# Tuning a nanobody against HxsD

The target is the His-Xaa-Ser system protein HxsD from Mucilaginibacter sp. OK283.

Target sequence: MNKEEKIYELSGIVLRYLTKKITENLRRLYMDVDFQENNIILTAYFETEPSCIELDLLDDIVTNSMVAIADFSVEARVKLFEDFRYDEKHDDLIFAFFDETEYDYDL

Starting nanobody, numbered sequentially along the chain: QVQLVETGGGLVQAGGSLRLSCAASGSIFDIYAMGWFRQAPGKEREFVATILWKTGRTYYADSVKGRFTISRDNGKNMVYLQMHSLKPEDTAIYYCAAGKYLGPLTERNAAYWGQGTQVTVSS

The predicted pose of the binder on its target:
């Protein structure tokens, strides 16, 4: 299995654990895979500083994914969307909240 | 930059108890996990416990579950490891660690380490 196929497989597993873990404050969730260290970083961008509950929900995604992906460690990085740059490169976009300001009405 | 200082190590008889403390100072704004590792002579450093700094959720190695309790005091920037029912195999240097990622600490994701405190459990 090549790296792109493995990234797709891993993304599909993580995606299953988003159910009931998303609030309106979560703008984006990215996944990056380090195949040298067998590590997955989930980068979560929040509109405002996440609450204790929202951090617990994100940790549920981390821990449930880690149990399901036996050969990989999983962890998350928490960021504010005000620090997000659209030229960032990530292996996959797991979740993005709809943003009407980004919508192209002319397409 | 974060600095971690462990205290509370010492010599104790098997079955005894100790409480380790870790004082954190510096820029702890982006610290999400704190915890403890230990290294016995001739062995690799191993995970003991994590507490998620902002939520209080905890994780334990199987070998210490039920005997050790990790806790925090956010007001004092302190993390504690309360150890009960100590065994000779708990003898090690205990290290406080802190990380910038949400989730259990690992050797790889821990960004900051203390100098360690010796715990010796005599039989």
């Amino acid at each position: 299995m090549n790296k792109e196929e493995k990234i797709y497989e891993l993304s599909g597993i993580v995606l299953r654990y988003l159910t009931k873990k998303i609030t309106e404050n979560l703008r984006r969730l990215y996944m990056d895979v380090d195949f040298q260290e067998n590590n997955i970083i989930l980068t979560a961008y929040f509109e405002t500083e996440p609450s204790c509950i929202e951090l617990d929900l994100l940790d549920d995604i981390v821990t449930n994914s880690m149990v399901a992906i036996a050969d990989f460690s999983v962890e998350a990085r928490v960021k504010l969307f005000e620090d997000f740059r659209y030229d960032e490169k990530h292996d996959d976009l797991i979740f993005a909240f709809f943003d009407e300001t980004e919508y192209d009405y002319d397409l | 930059q974060v600095q971690l200082v462990e205290t509370g190590g010492g010599l104790v008889q098997a079955g005894g108890s100790l409480r380790l403390s870790c004082a954190a100072s510096g820029s702890i704004f982006d610290i999400y996990a704190m915890g403890w590792f230990r290294q016995a002579p001739g062995k690799e450093r191993e995970f003991v416990a994590t507490i998620l700094w902002k939520t209080g959720r905890t994780y334990y190695a199987d070998s210490v579950k039920g005997r050790f309790t990790i806790s925090r005091d956010n007001g004092k920037n302190m993390v504690y490891l309360q150890m009960h029912s100590l065994k000779p195999e708990d003898t090690a240097i205990y290290y406080c660690a802190a990380g910038k990622y949400l989730g259990p600490l690992t050797e790889r994701n821990a960004a900051y380490w203390g100098q360690g405190t010796q715990v010796t459990v005599s039989s």

All structures and effects on binding described here are computed estimates, untested by experiment.

## I28→L and K100→E

The binder's I28, in CDR1, has no lasting contact with the target, and K100, in CDR3, only grazes the target's R77. How would I28→L with K100→E change the interaction?

It is predicted to strengthen it, and this candidate replaces the starting design as the incumbent, the best so far. L28 stays out of contact and E100 still only grazes R77. A negative charge may suit that arginine better than a positive one, but the contacts don't explain the gain, and neither swap can be credited alone.

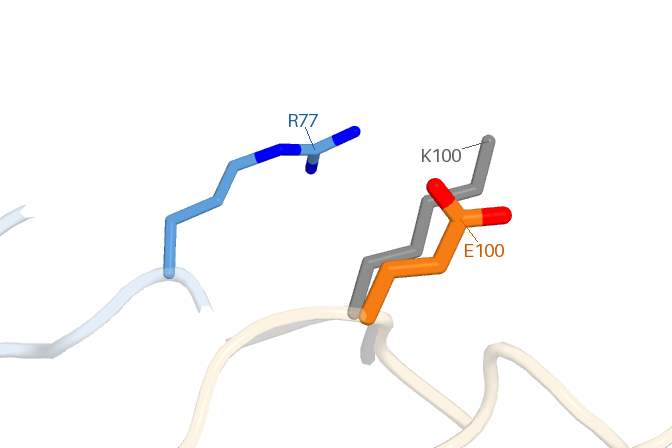
K100→E beside the target's R77, with the old side chain in gray, the new one in orange and target residues in blue. Only one of the repeated predictions is pictured each time, with dashes for its possible hydrogen bonds; only those that persist from model to model count as bonds in the text.

## L28→I and Y32→E

In CDR1, the binder's L28 makes no steady contact, while Y32 rests against the target's L55 and V78. Is a candidate with L28→I and Y32→E at least as good as the incumbent?

No, it is predicted to fall far short. I28 remains out of contact, E32 merely brushes V78, and the binder's R57 stops packing against the target's D56. A carboxylate is probably a poor cover for this hydrophobic patch.

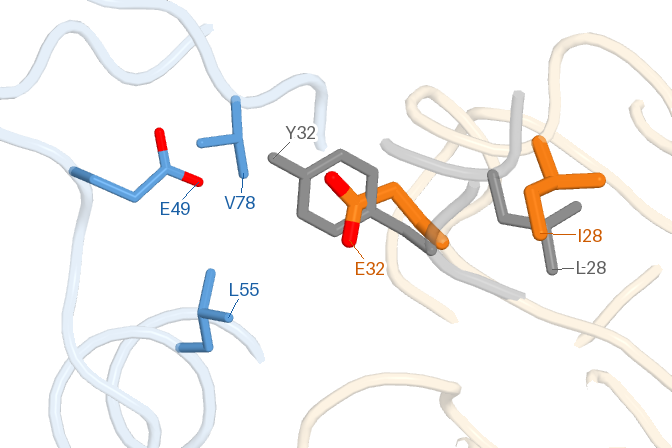
Y32→E and L28→I, with the target's E49, L55 and V78.

## Y32→I and R108→H

The binder's Y32 covers the target's L55 and V78. Its R108, in CDR3, lies against the target's E37 and N39, hydrogen-bonds to N39 and S73, and forms a salt bridge with E75. Would Y32→I with R108→H outcompete the incumbent?

No, it is expected to lose by a wide margin, and the model cannot place it reliably. Histidine is shorter than arginine and mostly neutral, so it may give up the salt bridge, though Y32→I could also be responsible.

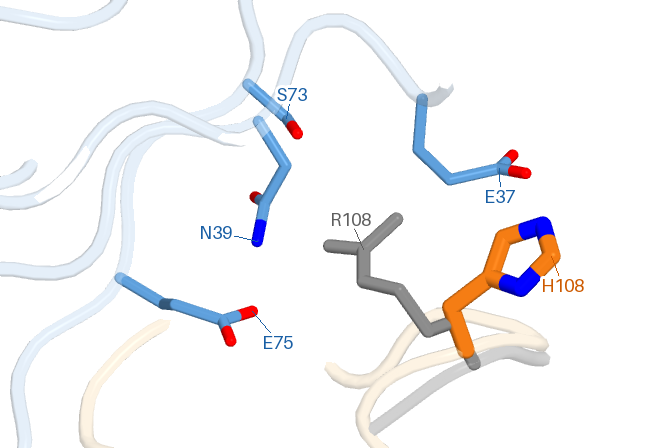
R108→H with the target's E37, N39, S73 and E75.

## N109→A

The binder's N109, in CDR3, sits against the target's E75 and hydrogen-bonds to it. Does N109→A weaken the interaction?

No, the modelled interaction tightens, and this candidate becomes the incumbent. A109 hardly reaches E75, but contacts appear elsewhere: the binder's T55 hydrogen-bonds to the target's D56, while its Y59 and P104 settle against the target's D59 and T63, respectively. The smaller side chain may let the binder seat better on the target's helix, outweighing the lost hydrogen bond.

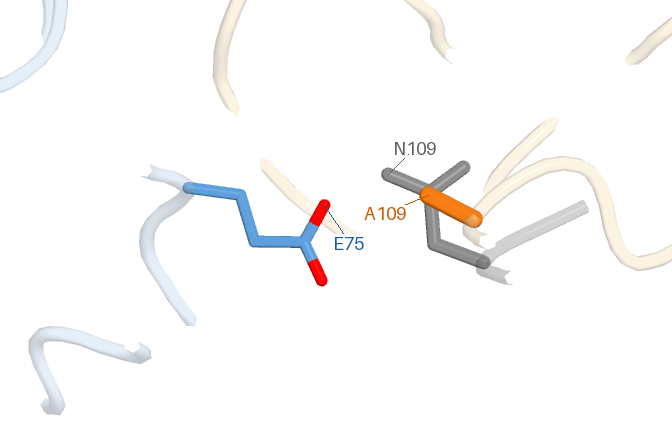
N109→A beside the target's E75.

## Y32→W and Y101→V

The binder's Y32 lies on the target's L55 and V78. Its Y101, in CDR3, spreads across the target's strand residues I41, E75, A76 and R77, hydrogen-bonding to R77. What would Y32→W with Y101→V do to the interaction?

They would greatly weaken it, according to the prediction. W32 keeps tyrosine's partners, but V101 reaches only E75. Valine is probably too short to cover this surface, although a cost from the bulkier tryptophan cannot be excluded.

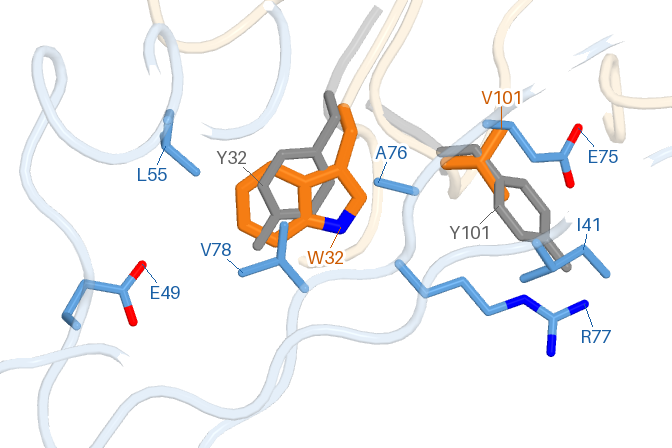
Y101→V and Y32→W, with the target's I41, L55, E75, A76, R77 and V78.

## Y101→F

Y101→F removes only the hydroxyl from the binder tyrosine that covers the target's I41 and E75 through R77. Does this candidate measure up to the incumbent?

Yes, it roughly matches it in predicted binding, so the incumbent stays. F101 covers the same residues without the hydrogen bond to R77. This suggests that the position contributes mainly through packing.

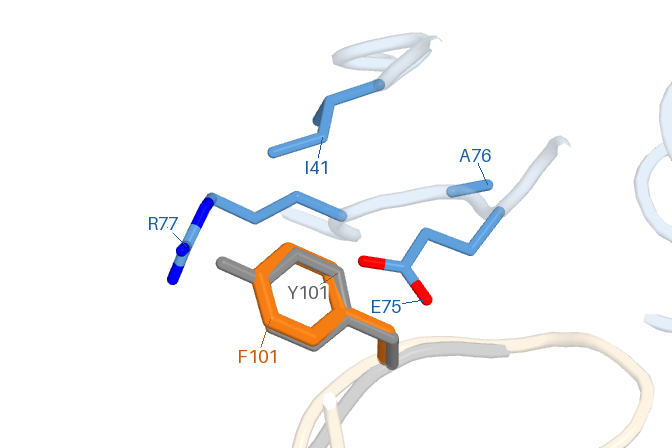
Y101→F with the target's I41, E75, A76 and R77.

## F29→L and R57→Y

The binder's F29, in CDR1, has no steady target contact. Its R57, in CDR2, leans on the target's D56, hydrogen-bonds to that residue's backbone, and forms salt bridges with D56, D59 and D60. Would F29→L with R57→Y beat the incumbent for the target?

No, it is predicted to lose heavily. L29 remains out of contact, Y57 only skims the target's D59, and the contacts gained with N109→A disappear. The likely cause is that neutral tyrosine cannot balance the clustered aspartates.

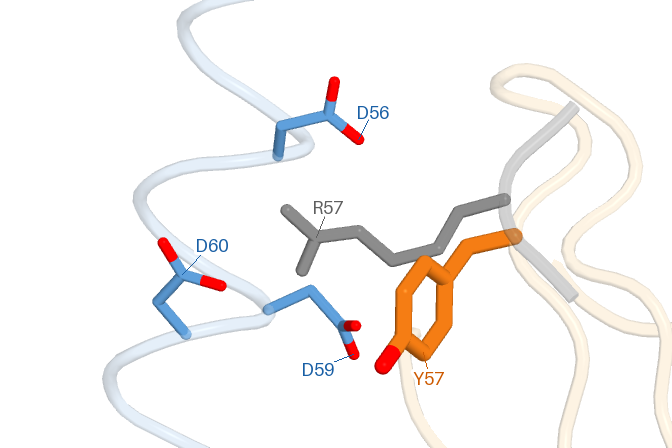
R57→Y with the target's D56, D59 and D60.

## L102→Y

The binder's L102, in CDR3, nestles among the target's L55, L58, D59 and A76, between helix and strand, and its backbone hydrogen-bonds to that of A76. Does L102→Y loosen the interaction?

Yes, the computed interaction is much weaker, and no dependable binding arrangement emerges. A long, rigid tyrosine probably does not fit where leucine does, and may pull the backbone away from A76.

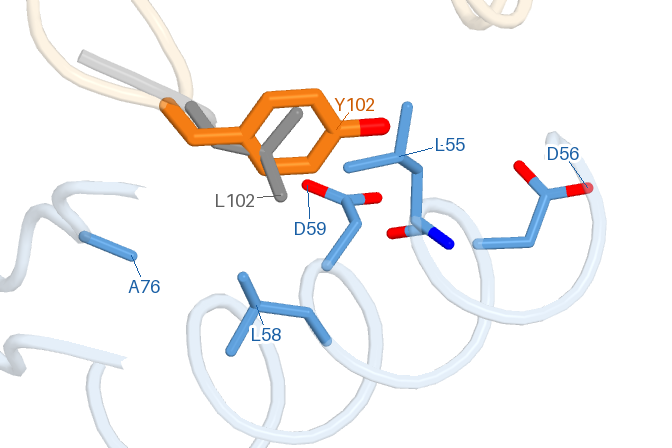
L102→Y with the target's L55, D56, L58, D59 and A76.

## Y32→I and G103→Y

The binder's Y32 contacts the target's L55 and V78, while G103, in CDR3, passes lightly over the target's D59 and V62. How would Y32→I with G103→Y affect binding?

Predicted binding drops sharply, and the binder's placement becomes uncertain. Glycine may leave too little room for a ring so near the helix. However, Y32→I also appeared in an earlier unfavorable pair, so it could account for the loss.

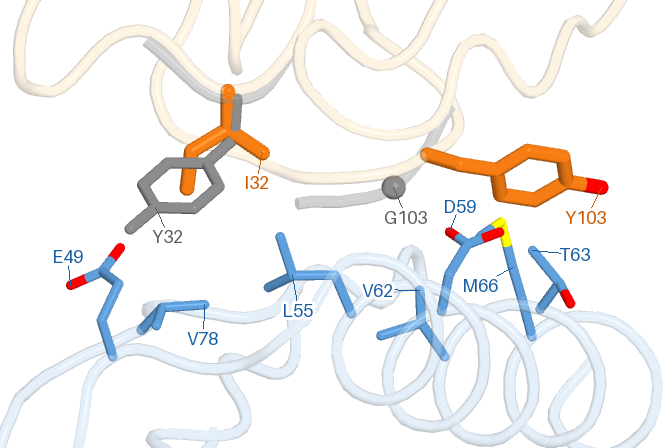
G103→Y and Y32→I laid onto the incumbent's pose, with the target's L55, D59, V62, T63, M66 and V78.

## L102→Y and R108→N

The binder's L102 fills the site between the target's L58 and A76, and R108 engages the target's E37, N39 and E75. Does L102→Y with R108→N clear the bar set by the incumbent?

No, it is expected to miss by a long way, with no trustworthy pose. Asparagine lacks arginine's reach and charge, but L102→Y alone already causes a large predicted loss, so this says little about position 108.

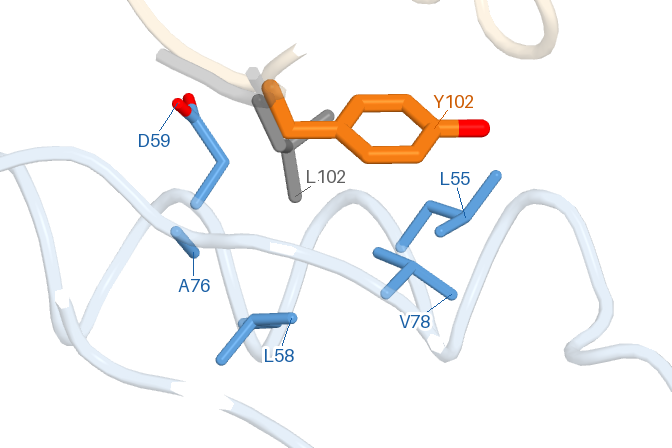
L102→Y laid onto the incumbent's pose, with the target's L55, L58, D59, A76 and V78.

## T55→K and Y101→E

The binder's T55, in CDR2, fits against the target's C52, L55 and D56 and hydrogen-bonds to D56. Its Y101 covers the target's I41 and E75 through R77. Would T55→K with Y101→E win out over the incumbent?

No, the prediction puts it far behind and leaves its position on the target unresolved. Lysine may crowd the helix, and glutamate may be repelled by E75 despite the nearby R77. The pair cannot separate these possibilities.

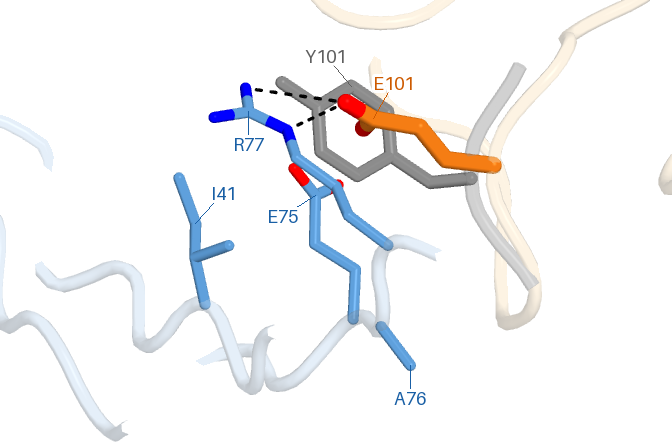
Y101→E with the target's I41, E75, A76 and R77.

## R57→T and L102→V

The binder's R57 bridges the target's D56, D59 and D60, while L102 touches the target's L55, L58, D59 and A76. Do R57→T and L102→V weaken the interaction?

Yes, they weaken it greatly in the model. T57 hydrogen-bonds to D56 but forms no salt bridges. V102 loses L55 while keeping leucine's other contacts, including the backbone hydrogen bond. The binder's K54 gains a salt bridge with the target's E49, apparently too little to offset the lost charge pairing and packing.

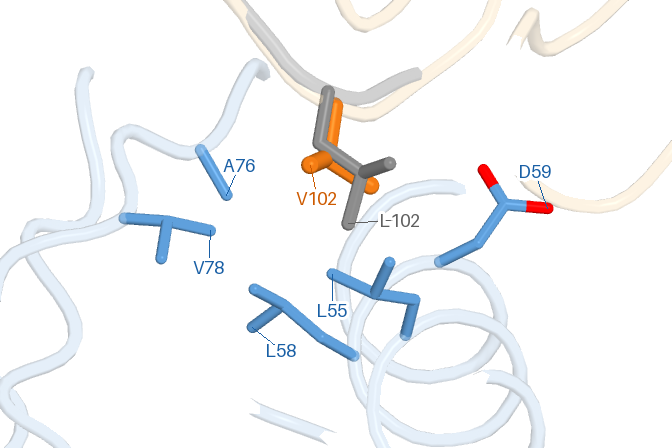
L102→V with the target's L55, L58, D59, A76 and V78.

## T55→S and E100→K

The binder's T55 sits snugly against the target's C52, L55 and D56, and E100 grazes the target's R77. How would T55→S with E100→K alter the interaction?

It is predicted to become much weaker. S55 keeps the hydrogen bond to D56 but loses the packing, K100 has no steady contact, and the binder's K54 again pairs with the target's E49. Threonine's methyl group may matter, though reversing the charge at 100 could contribute too.

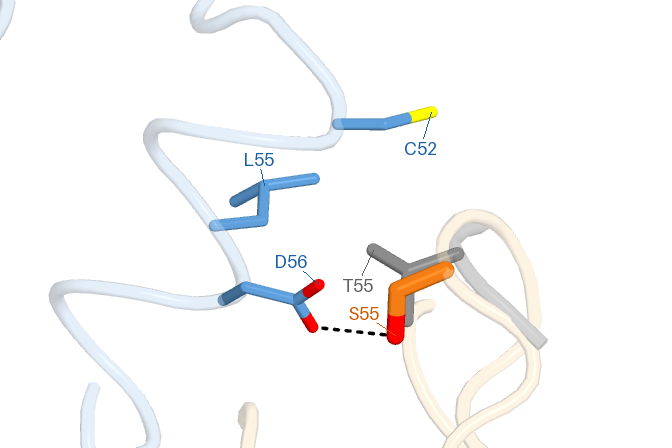
T55→S with the target's C52, L55 and D56.

## T55→K

Here the only swap is at the binder's T55, which touches the target's C52 and L55 and hydrogen-bonds to D56. Is T55→K at least the incumbent's equal?

No, its computed binding is far poorer, and the model finds no convincing placement. Even beside an aspartate, lysine is probably too long for this close-fitting site. This swap could by itself explain the earlier result with Y101→E.

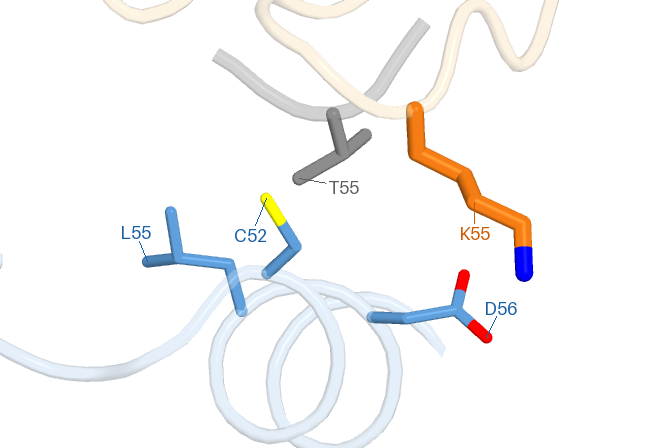
T55→K with the target's C52, L55 and D56.

## R57→N and Y59→G

The binder's R57 pairs with the target's aspartate cluster. Its CDR2 neighbor Y59 lies against the target's D59 and T63 and hydrogen-bonds to D59. Would R57→N with Y59→G outcompete the incumbent?

No, it is expected to trail badly, with its binding mode in doubt. Asparagine removes the charge and glycine removes the ring, which together probably strip away much of CDR2's hold on the helix.

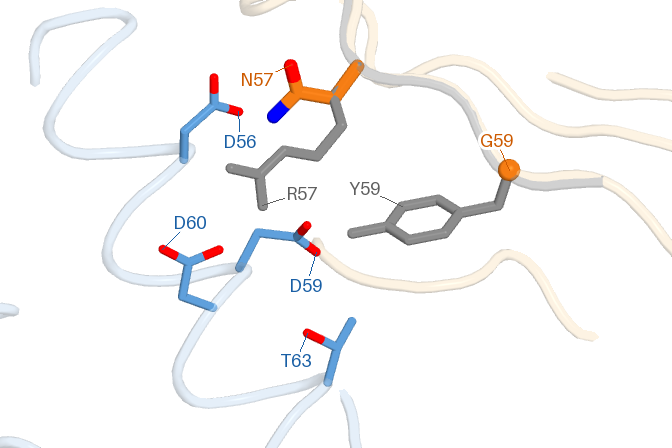
R57→N and Y59→G laid onto the incumbent's pose, with the target's D56, D59, D60 and T63.

## Y59→L and R108→Q

The binder's Y59 contacts the target's D59 and T63, while R108 reaches the target's E37, N39 and E75. Do Y59→L and R108→Q loosen the binder's hold?

Yes, the predicted hold is far weaker. L59 has no lasting contact and Q108 only brushes E37. The binder's Y32, Y101 and P104 also slip off the target's L55, A76 and T63, respectively. Losing polar anchors on both helix and strands may unsettle the whole interface.

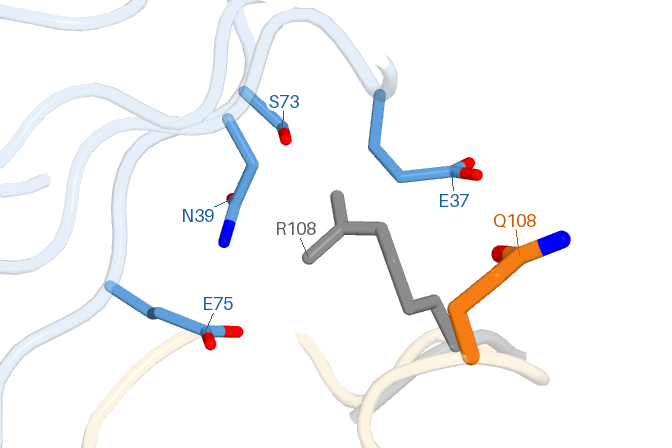
R108→Q with the target's E37, N39, S73 and E75.

## F29→D and Y101→L

The binder's F29 makes no steady contact, while Y101 covers the target's I41, E75, A76 and R77 and hydrogen-bonds to R77. How would F29→D with Y101→L change the interaction?

It is predicted to strengthen it, making this candidate the incumbent. L101 retains E75, A76 and R77 but gives up I41 and the hydrogen bond, while the binder's T106 gains a hydrogen bond to the target's E75. Leucine may offer the reach that valine lacks while letting CDR3 adjust. D29 stays out of contact, but an indirect contribution remains possible.

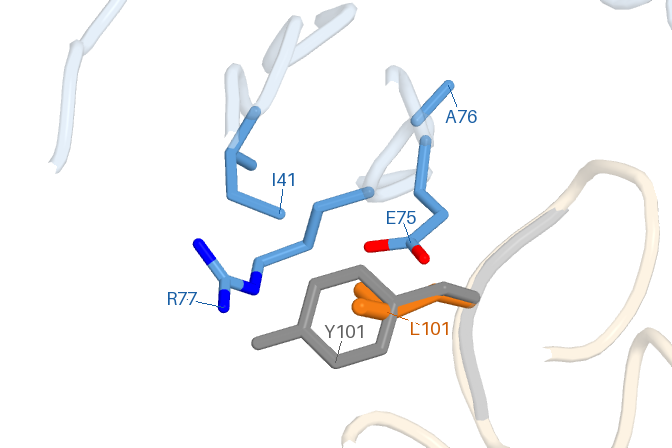
Y101→L with the target's I41, E75, A76 and R77.

## The resulting design

The best design overall carries I28→L, F29→D, K100→E, Y101→L and N109→A. Its interface is modelled with confidence, and its predicted binding is far better than that of the starting nanobody.

Final sequence: QVQLVETGGGLVQAGGSLRLSCAASGSLDDIYAMGWFRQAPGKEREFVATILWKTGRTYYADSVKGRFTISRDNGKNMVYLQMHSLKPEDTAIYYCAAGELLGPLTERAAAYWGQGTQVTVSS

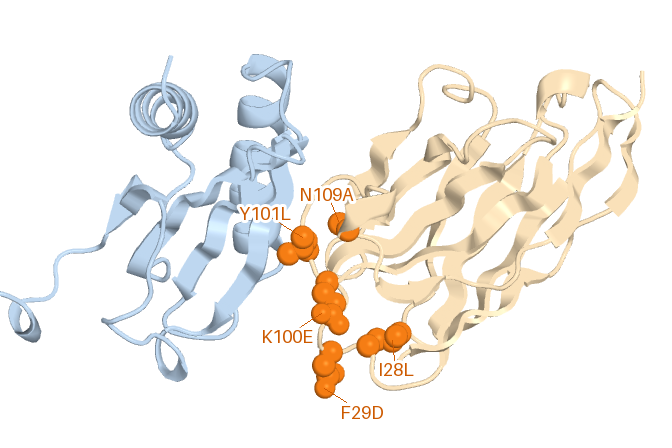
The whole final complex, with the target in pale blue, the binder in pale orange and side chains that differ from the start as orange spheres.

## What HxsD wants from a binder

Along the target's helix, the predictions favor arginine at binder position 57 for the acidic D56, D59 and D60, a compact threonine at 55 for both packing and hydrogen bonding, and tyrosine at 59. Between helix and strand, they favor leucine at 102, with its backbone bonded to the target's A76, and tyrosine at 32 over the target's L55 and V78.

On the strands, they favor leucine or an aromatic ring at binder position 101, where the hydroxyl appears dispensable, arginine at 108 for the target's N39 and E75, and a small alanine at 109.

The clearest things to avoid are lysine at 55 and tyrosine at 102, each a large predicted loss alone. Removing either arginine, replacing Y32 or Y59, shrinking 55 or 102, putting valine at 101 and enlarging G103 also look unfavorable, though that evidence comes only from paired swaps.